Biochemist: The target is the heavy-metal-associated domain-containing protein from Gemmatimonadales bacterium.
Target sequence: MRKLTLHITGMTCGHCLHAVNSALVEKPGVRLESLRMGRAVVSYDEQAIEPSAIERMIADAGYPATASPADDGAAEEAV
Starting antibody, heavy and light chains: VH: QVQLQQPGADLVRPGVSVKLSCKASGYTFTYSYFNWVKQRPGQGLEWIGMINPYNGRTRLSQKFKDKATLTVDKSSSTAYMQLSSPTSEDSAVYYCARDDGKTVPLDYWGQGTLVTVSA VL: DIVLTQSPASLTVSLGQRATISCRASKSLKRFYGDILEWYQQKPGQPPKLLIYRASNLASGIPARFSGSGSRTDFTLTINPVEADDVATYYCQQETNGISTFGGGTKLEIK

This is the structural model for those sequences.
Amino acid sequence: MRKLTLHITGMTCGHCLHAVNSALVEKPGVRLESLRMGRAVVSYDEQAIEPSAIERMIADAGYPATASPADDGAAEEAV
Amino acid sequence: QVQLQQPGADLVRPGVSVKLSCKASGYTFTYSYFNWVKQRPGQGLEWIGMINPYNGRTRLSQKFKDKATLTVDKSSSTAYMQLSSPTSEDSAVYYCARDDGKTVPLDYWGQGTLVTVSA
Amino acid sequence: DIVLTQSPASLTVSLGQRATISCRASKSLKRFYGDILEWYQQKPGQPPKLLIYRASNLASGIPARFSGSGSRTDFTLTINPVEADDVATYYCQQETNGISTFGGGTKLEIK
């Protein structure tokens, strides 16, 4: 499994977090590691899904998303 | 062996809505997106929209948002596109195409349905 | 929407020569994992067929005489050498945030 950071625009409220979370559980091979306003970190199986499709899953919920390489999940918590 | 089956032709009267079908086989229906593409005779490809069969959500080209309605029937593994109020401008071949839900390329296409809107 | 502009609209080449088809995007298609641009071939009376994905990757079963190059906004499909079976119209395509667009197409003829 690899990690990915999603930069999500248009998230302006708390219920947006639920919508993004629900979108990410629809397909196998993706696991949400952390979710904040404007930012998600996911683990994904690169044999099952690619970053372009993950971006589309979030866009399907109504939020434009752009993927970038992620650090380990712990790095998101630490500053 | 992925297959997308479409009827070869449909003769439609002006103003009478028509529903085009695309029956999928050879893969897990809810894991892929369905796309619909229009091509008028001698002209290029126009993307109409796509549907996520898992949840029924759609994304439509702005040009088609008031013309096309996309649906799926999970129990029959069939995607549908309804054309509202057909005119001669809607006479075209309509393709269904899928991506595998892992990437964005449209890797399998139906043979297309020729819609003819008679006067 | 991202506009894809193909050029030329048509071209005629001799068998065995190189054909070069251009696609220009109104906005960068660059991602850290590649440029999200696809090429399709459509022969008369047939549905389109995927040739190239992510700008430069050959799709399964496609001959190596097809290649894709370019990045950001400027992309090229190259056919070298051109064979008789290559008479077709070629389209570029992209999808961003669930919205796809196609280029206007380039018709290839052989003389």
Residues are numbered sequentially along each chain. Every structure and every outcome here is computed, with binding judged from modelled complexes and how well their interfaces score; nothing is measured. I need a binder predicted to be at least as good as the starting antibody. Does the heavy Lys102 to Arg mutant clear that bar? Lys102 is in CDR-H3, where it packs on the target's Ala48 and Ile49 and pairs backbone to backbone with Glu50.

Structural biologist: No, it is predicted to fall short, so the starting antibody remains the best design so far. Arg102 reaches the backbone of the target's Gln47 with a side-chain hydrogen bond, but the packing on Ala48 and Ile49 and the backbone pairing with Glu50 are gone. Both side chains are positively charged, so charge is not the difference; the bulkier Arg probably fits this spot less well.

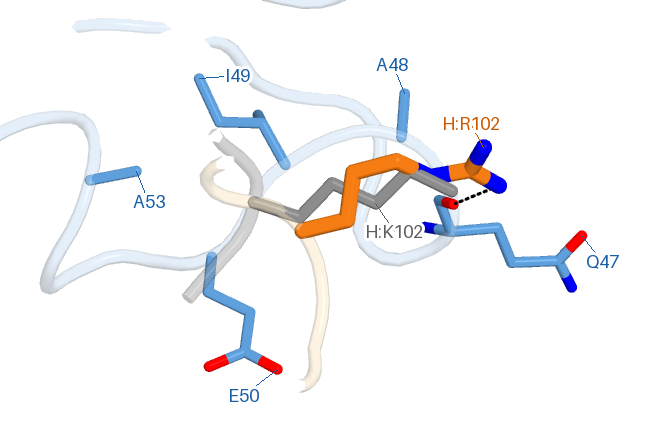
Heavy Lys102 to Arg, with the old side chain in gray, the new one in orange and the target's Gln47, Ala48, Ile49, Glu50 and Ala53 in blue. Dashes in these pictures mark polar contacts in a single prediction; some don't hold up in repeat predictions, and the text doesn't count them.

Biochemist: On the light chain, Tyr33 in CDR-L1 packs on the target's Pro51, Ser52 and Glu55, and also hydrogen-bonds to Glu55. Does light Tyr33 to Trp improve predicted binding to the target?

Structural biologist: No, it is predicted to make binding worse, and the mutation is not kept. The model does not settle Trp33 in a reliable position, so its new contacts can't be read. Trp is still aromatic, but it is larger and lacks the Tyr hydroxyl, which may be what costs it here.

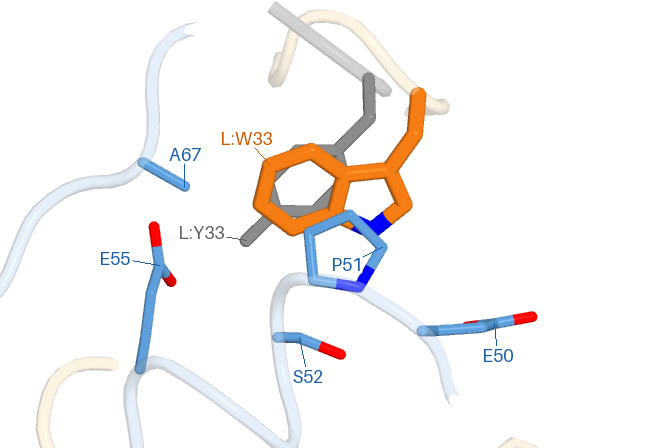
Light Tyr33 to Trp, shown with the target's Glu50, Pro51, Ser52, Glu55 and Ala67.

Biochemist: Next is heavy Arg59 to Ile, in CDR-H2. The Arg side chain hydrogen-bonds to the backbone of the target's Ala59. Would you be able to tell me whether this mutation damages the modelled interface?

Structural biologist: Yes, binding likely suffers, and by a large margin in the predictions. The best design so far keeps Arg59. Ile59 has no trustworthy placement, but its side chain is purely hydrophobic and can't make a hydrogen bond, so the loss of that polar contact is a likely cause.

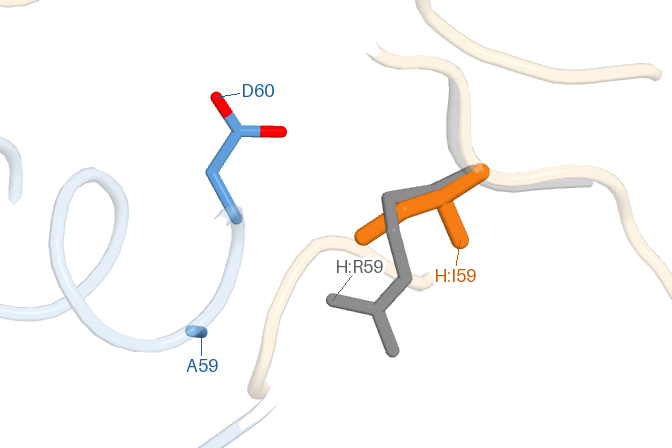
Heavy Arg59 to Ile, laid onto the earlier design's pose, with the target's Ala59 and Asp60.

Biochemist: Now three heavy-chain mutations together: Asn52 to Tyr and Tyr54 to Asp in CDR-H2, and Thr103 to Phe in CDR-H3. Asn52 hydrogen-bonds to the target's Glu26 and Asp60, Tyr54 packs on Glu26, and Thr103 packs on Glu50. Say what the combination does to the predicted interaction.

Structural biologist: It is expected to loosen it severely, and none of the three is kept. All three new residues are poorly defined in the model. One plausible contributor is Asp54, which would put a negative charge near the target's negative Glu26, but the mutant can't say how the damage divides among the three.

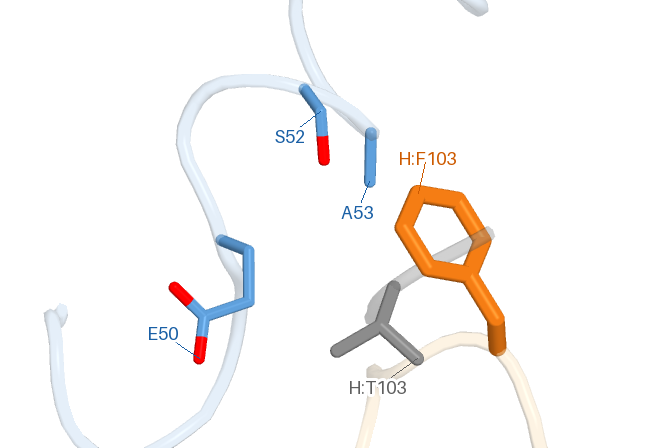
Heavy Thr103 to Phe, shown with the target's Glu50, Ser52 and Ala53.

Biochemist: Heavy Pro105, also in CDR-H3, has no steady contact with the target. Does Pro105 to Leu strengthen the predicted binding?

Structural biologist: Yes, it is predicted to strengthen binding, and Leu105 is carried forward in the new best design so far. Leu105 doesn't steadily touch the target either. The changes are elsewhere: heavy Tyr33 gains a hydrogen bond to the target's Asp60, and heavy Lys102 now packs on Glu50. Swapping the rigid Pro may let the loop settle differently, though that is only an inference.

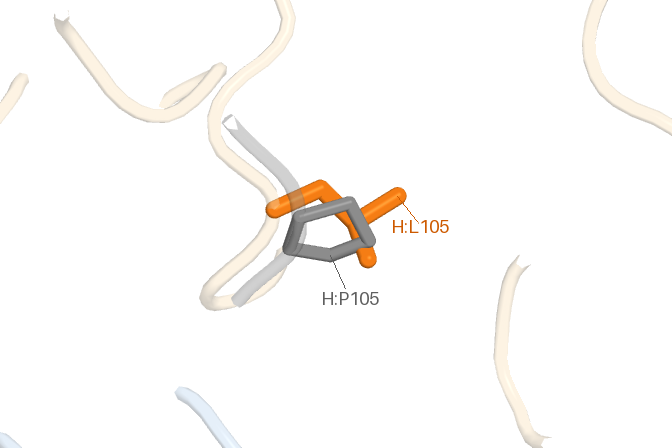
Heavy Pro105 to Leu, with no target residue close enough to be drawn.

Biochemist: With Leu105 in place, take heavy Tyr31 to Phe in CDR-H1, heavy Leu105 back to Pro, and light Glu95 to Asp in CDR-L3. Tyr31 makes a hydrogen bond from its backbone to the target's Lys27 and packs on Pro28; Glu95 packs on Arg56 and forms a salt bridge with it. Does this triple mutant match the best design so far in the predictions?

Structural biologist: No, it falls short by prediction, and Leu105 stays. Phe31 keeps the backbone hydrogen bond but loses the packing on Pro28. Asp95 keeps the salt bridge but not the packing on Arg56, perhaps because its side chain is shorter. The two contacts that appeared with Leu105 vanish, as does heavy Val104's packing on Arg56, while light Asn97 gains a hydrogen bond to the backbone of Ala65. The result agrees with a preference for Leu105 but doesn't isolate it.

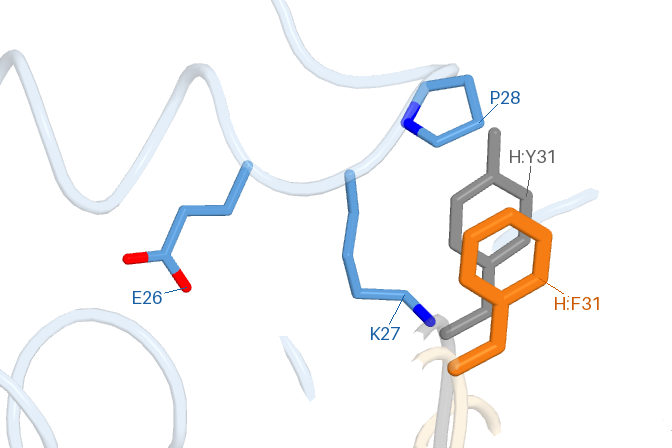
Heavy Tyr31 to Phe, shown with the target's Glu26, Lys27 and Pro28.

Biochemist: Another heavy-chain trio: Asn52 to Leu, Arg59 to Lys and Asp99 to Glu. Asn52 hydrogen-bonds to the target's Glu26 and Asp60, Arg59 to the backbone of Ala59, and Asp99, in CDR-H3, forms a salt bridge with Arg56. Does the set improve predicted binding?

Structural biologist: No, the predictions rank it worse, and the best design so far is unchanged. Glu99 keeps the salt bridge with Arg56, but Leu52 and Lys59 hold no steady contact. Heavy Tyr31 and Asn55 also lose their contacts with the target's Lys27, Pro28 and Glu26, against small gains by Thr103 on Ser52 and Val104 on Ala53. A nonpolar Leu can't replace Asn's hydrogen bonds to acidic residues, which is probably part of the cost, though the three changes aren't separated.

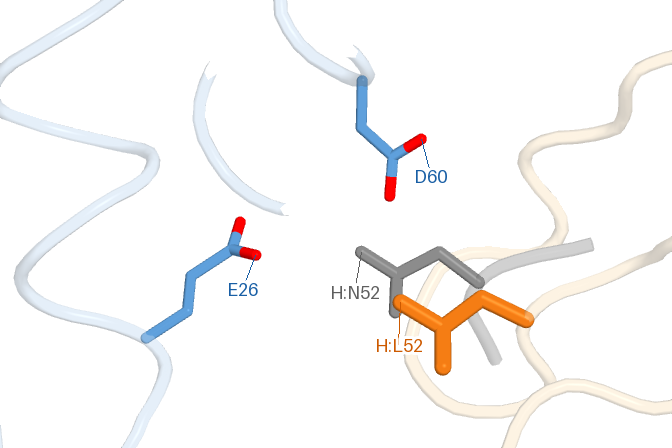
Heavy Asn52 to Leu, shown with the target's Glu26 and Asp60.

Biochemist: Back to heavy Thr103, this time alone, as Thr103 to His. Thr103 packs on the target's Glu50. Does the mutation damage the modelled interface?

Structural biologist: No, binding likely holds at about the same level. As it brings no predicted gain, it isn't carried forward. His103 still packs on Glu50 and adds a hydrogen bond to it. The contacts don't show why that extra bond fails to help.

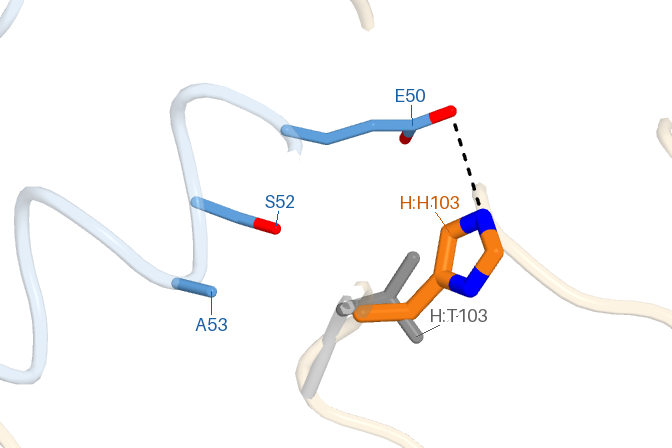
Heavy Thr103 to His, shown with the target's Glu50, Ser52 and Ala53.

Biochemist: Same position, smaller residue: heavy Thr103 to Ser, starting again from Thr packed on Glu50. What does it do to the predicted interaction?

Structural biologist: It is predicted to tighten it, so Ser103 joins Leu105 in the best design so far. Ser103 keeps the packing on Glu50. Oddly, heavy Lys102 loses its packing on Ile49 and Glu50, so the listed contacts don't explain the gain. Ser is slightly smaller than Thr and still polar, which may ease the fit.

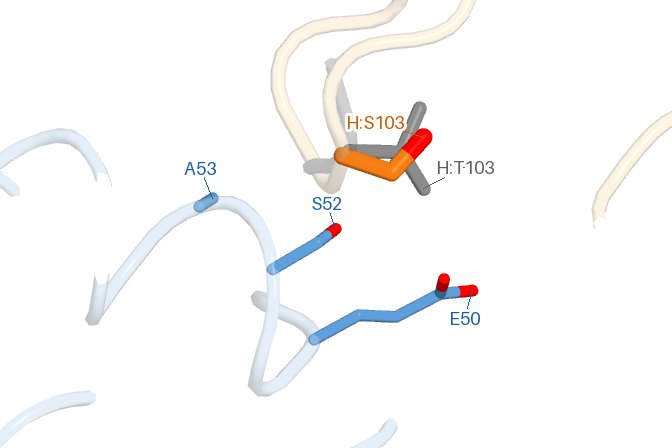
Heavy Thr103 to Ser, shown with the target's Glu50, Ser52 and Ala53.

Biochemist: Light Tyr33 again, still packed on the target's Pro51, Ser52 and Glu55 and hydrogen-bonded to Glu55. Does Tyr33 to Leu strengthen the predicted binding?

Structural biologist: No, binding is predicted to get much weaker, and Tyr33 stays. Leu33 isn't confidently placed. It is hydrophobic but has neither an aromatic ring nor a hydroxyl, so greasiness alone seems not to be enough here.

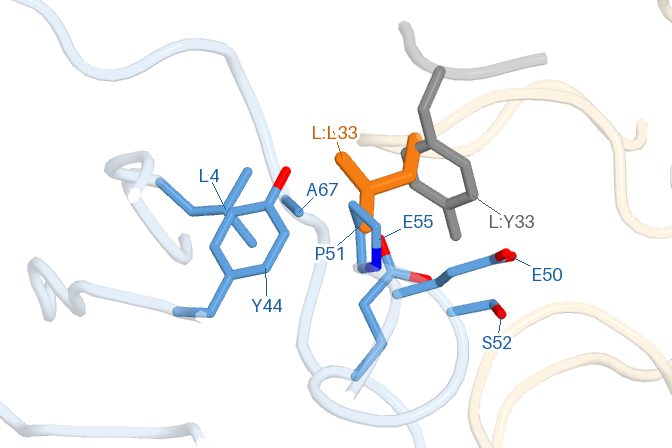
Light Tyr33 to Leu, laid onto the earlier design's pose, with the target's Leu4, Tyr44, Glu50, Pro51, Ser52, Glu55 and Ala67.

Biochemist: Consider heavy Tyr54 to Lys, heavy Arg57 to Lys and light Tyr33 to Gly together. Tyr54 packs on the target's Glu26, Arg57 packs on Asp60, and light Tyr33 has the contacts we just covered. Is this mutant predicted to be as good as the best design so far?

Structural biologist: No, it is expected to fall far short, and all three mutations are dropped. Lys54 only grazes Glu26, Lys57 makes slight contact with Asp60 and Gly62, and Gly33 has little more than a touch on Pro51. Heavy Asn52 and Asn55 lose their hydrogen bonds to Glu26, and heavy Ser103 swaps its packing on Glu50 for a hydrogen bond. New packing by light Phe32 on Pro51 and light Ile36 on Ser52 doesn't compensate. Gly has no side chain to replace Tyr's, a likely part of the loss, but the shares can't be separated.

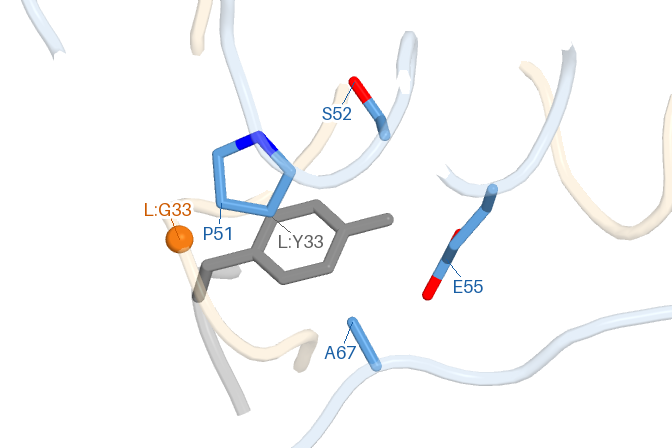
Light Tyr33 to Gly, shown with the target's Pro51, Ser52, Glu55 and Ala67.

Biochemist: Heavy Tyr33, in CDR-H1, packs on the target's Arg56 and Asp60 and hydrogen-bonds to Asp60. Does heavy Tyr33 to Ile improve predicted binding?

Structural biologist: No, it is predicted to make binding much worse, and heavy Tyr33 is retained. The model gives no dependable position for Ile33. Ile has no hydroxyl to hydrogen-bond with Asp60 and no ring to lay against Arg56, which probably accounts for much of the drop.

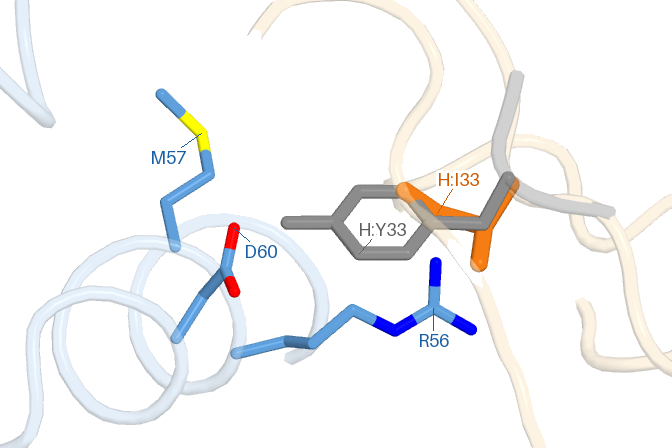
Heavy Tyr33 to Ile, laid onto the earlier design's pose, with the target's Arg56, Met57 and Asp60.

Biochemist: Heavy Asn52 to His is a polar swap, made alone. Asn52 hydrogen-bonds to the target's Glu26 and Asp60. Is the modelled interface damaged?

Structural biologist: Yes, binding likely suffers badly, so Asn52 stays. His52 is not reliably placed, so its contacts can't be judged. His can also hydrogen-bond, which suggests that polarity alone isn't sufficient and that its larger ring may not fit.

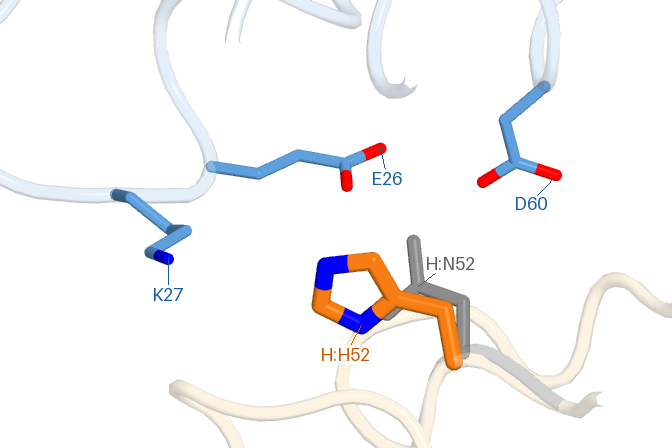
Heavy Asn52 to His, laid onto the earlier design's pose, with the target's Glu26, Lys27 and Asp60.

Biochemist: Three positions without steady target contact change together: heavy Pro53 to Asp in CDR-H2, light Asp35 to Asn in CDR-L1 and light Thr96 to Asn in CDR-L3. What happens to the predicted interaction?

Structural biologist: It is predicted to tighten, and all three mutations enter the best design so far. None of the new residues steadily touches the target. Instead, heavy Tyr31 now packs on the target's Glu26, Lys27 and Met57, giving up its backbone hydrogen bond to Lys27 and its packing on Pro28, while heavy Tyr33 no longer packs on Asp60. The contacts don't reveal which mutation matters, or whether all do.

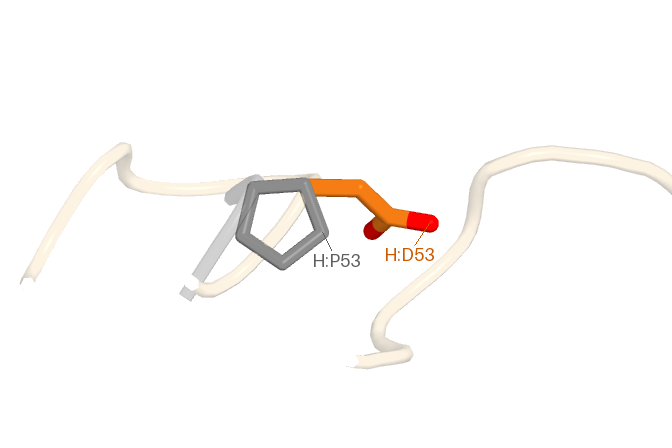
Heavy Pro53 to Asp, with no target residue close enough to be drawn.

Biochemist: Light Tyr33 once more, now to Lys. Tyr33 still packs on the target's Pro51, Ser52 and Glu55 and hydrogen-bonds to Glu55. Does Lys strengthen the predicted binding?

Structural biologist: No, binding is predicted to get weaker, and Tyr33 is kept. Lys33 forms a salt bridge with the target's Glu46 but sits close to Arg2, which is also positive. Light Phe32 gains packing on Pro51, and heavy Ser103 trades its backbone hydrogen bond to Arg56 for one to Glu50. The new salt bridge apparently doesn't repay the loss of Tyr's contacts, and the repulsion from Arg2 may add to the cost.

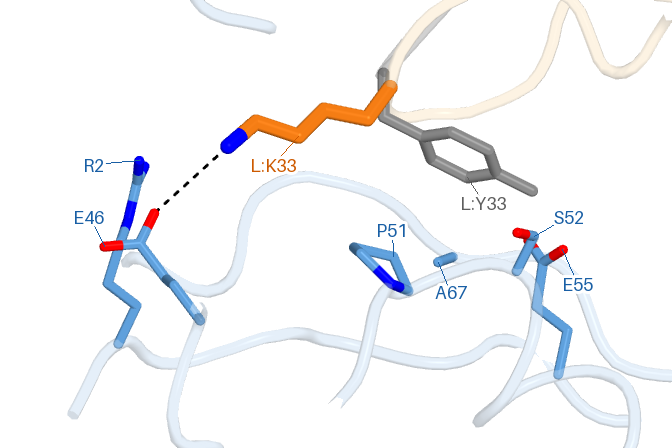
Light Tyr33 to Lys, shown with the target's Arg2, Glu46, Pro51, Ser52, Glu55 and Ala67.

Biochemist: Which design comes out on top?

Structural biologist: The one carrying heavy Pro53 to Asp, Thr103 to Ser and Pro105 to Leu, with light Asp35 to Asn and Thr96 to Asn. It is predicted to be far better than the starting antibody, with moderate confidence in its modelled interface.
Best design, heavy and light chains: VH: QVQLQQPGADLVRPGVSVKLSCKASGYTFTYSYFNWVKQRPGQGLEWIGMINDYNGRTRLSQKFKDKATLTVDKSSSTAYMQLSSPTSEDSAVYYCARDDGKSVLLDYWGQGTLVTVSA VL: DIVLTQSPASLTVSLGQRATISCRASKSLKRFYGNILEWYQQKPGQPPKLLIYRASNLASGIPARFSGSGSRTDFTLTINPVEADDVATYYCQQENNGISTFGGGTKLEIK

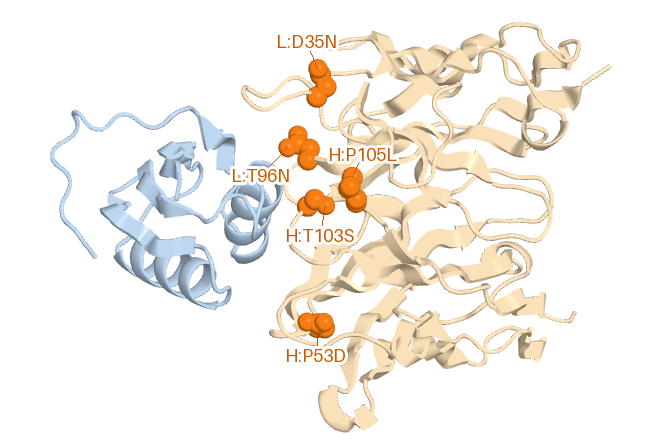
The whole complex of the best design, target in pale blue and antibody in pale orange, with the side chains that differ from the start as orange spheres.

Biochemist: So what does this target want from a binder?

Structural biologist: The predictions favor Tyr at light 33 most consistently. Trp, Leu and Lys each do worse there alone, and Gly does worse in company, so the position seems to need both the aromatic ring and the hydroxyl, against Pro51, Ser52 and Glu55. Heavy Tyr33 appears to play a similar part against Arg56 and Asp60; avoid an aliphatic residue there.

In CDR-H2, the target's acidic Glu26 and Asp60 favor polar or positive partners. Keep heavy Arg59, since Ile is strongly disfavored; Lys was tried only in a losing combination. Keep Asn52 too: His alone does badly, and Tyr and Leu appear only in losing groups. That advice carries some doubt, because Asn52 has no listed contact in the best design's pose. Heavy Tyr54 and Arg57 also look worth keeping, but they were changed only alongside other residues.

In CDR-H3, keep Lys102 rather than Arg, and choose a small polar residue at 103, where Ser is favored over Thr and His is merely neutral. Asp99 provides a negative charge for the target's Arg56; Glu preserves that salt bridge, but was tested only within a losing set.

Finally, don't ignore residues that never touch the target. Leu105 is predicted to help on its own, and the Asp53, Asn35 and Asn96 group helps as a set, though its credit can't be divided.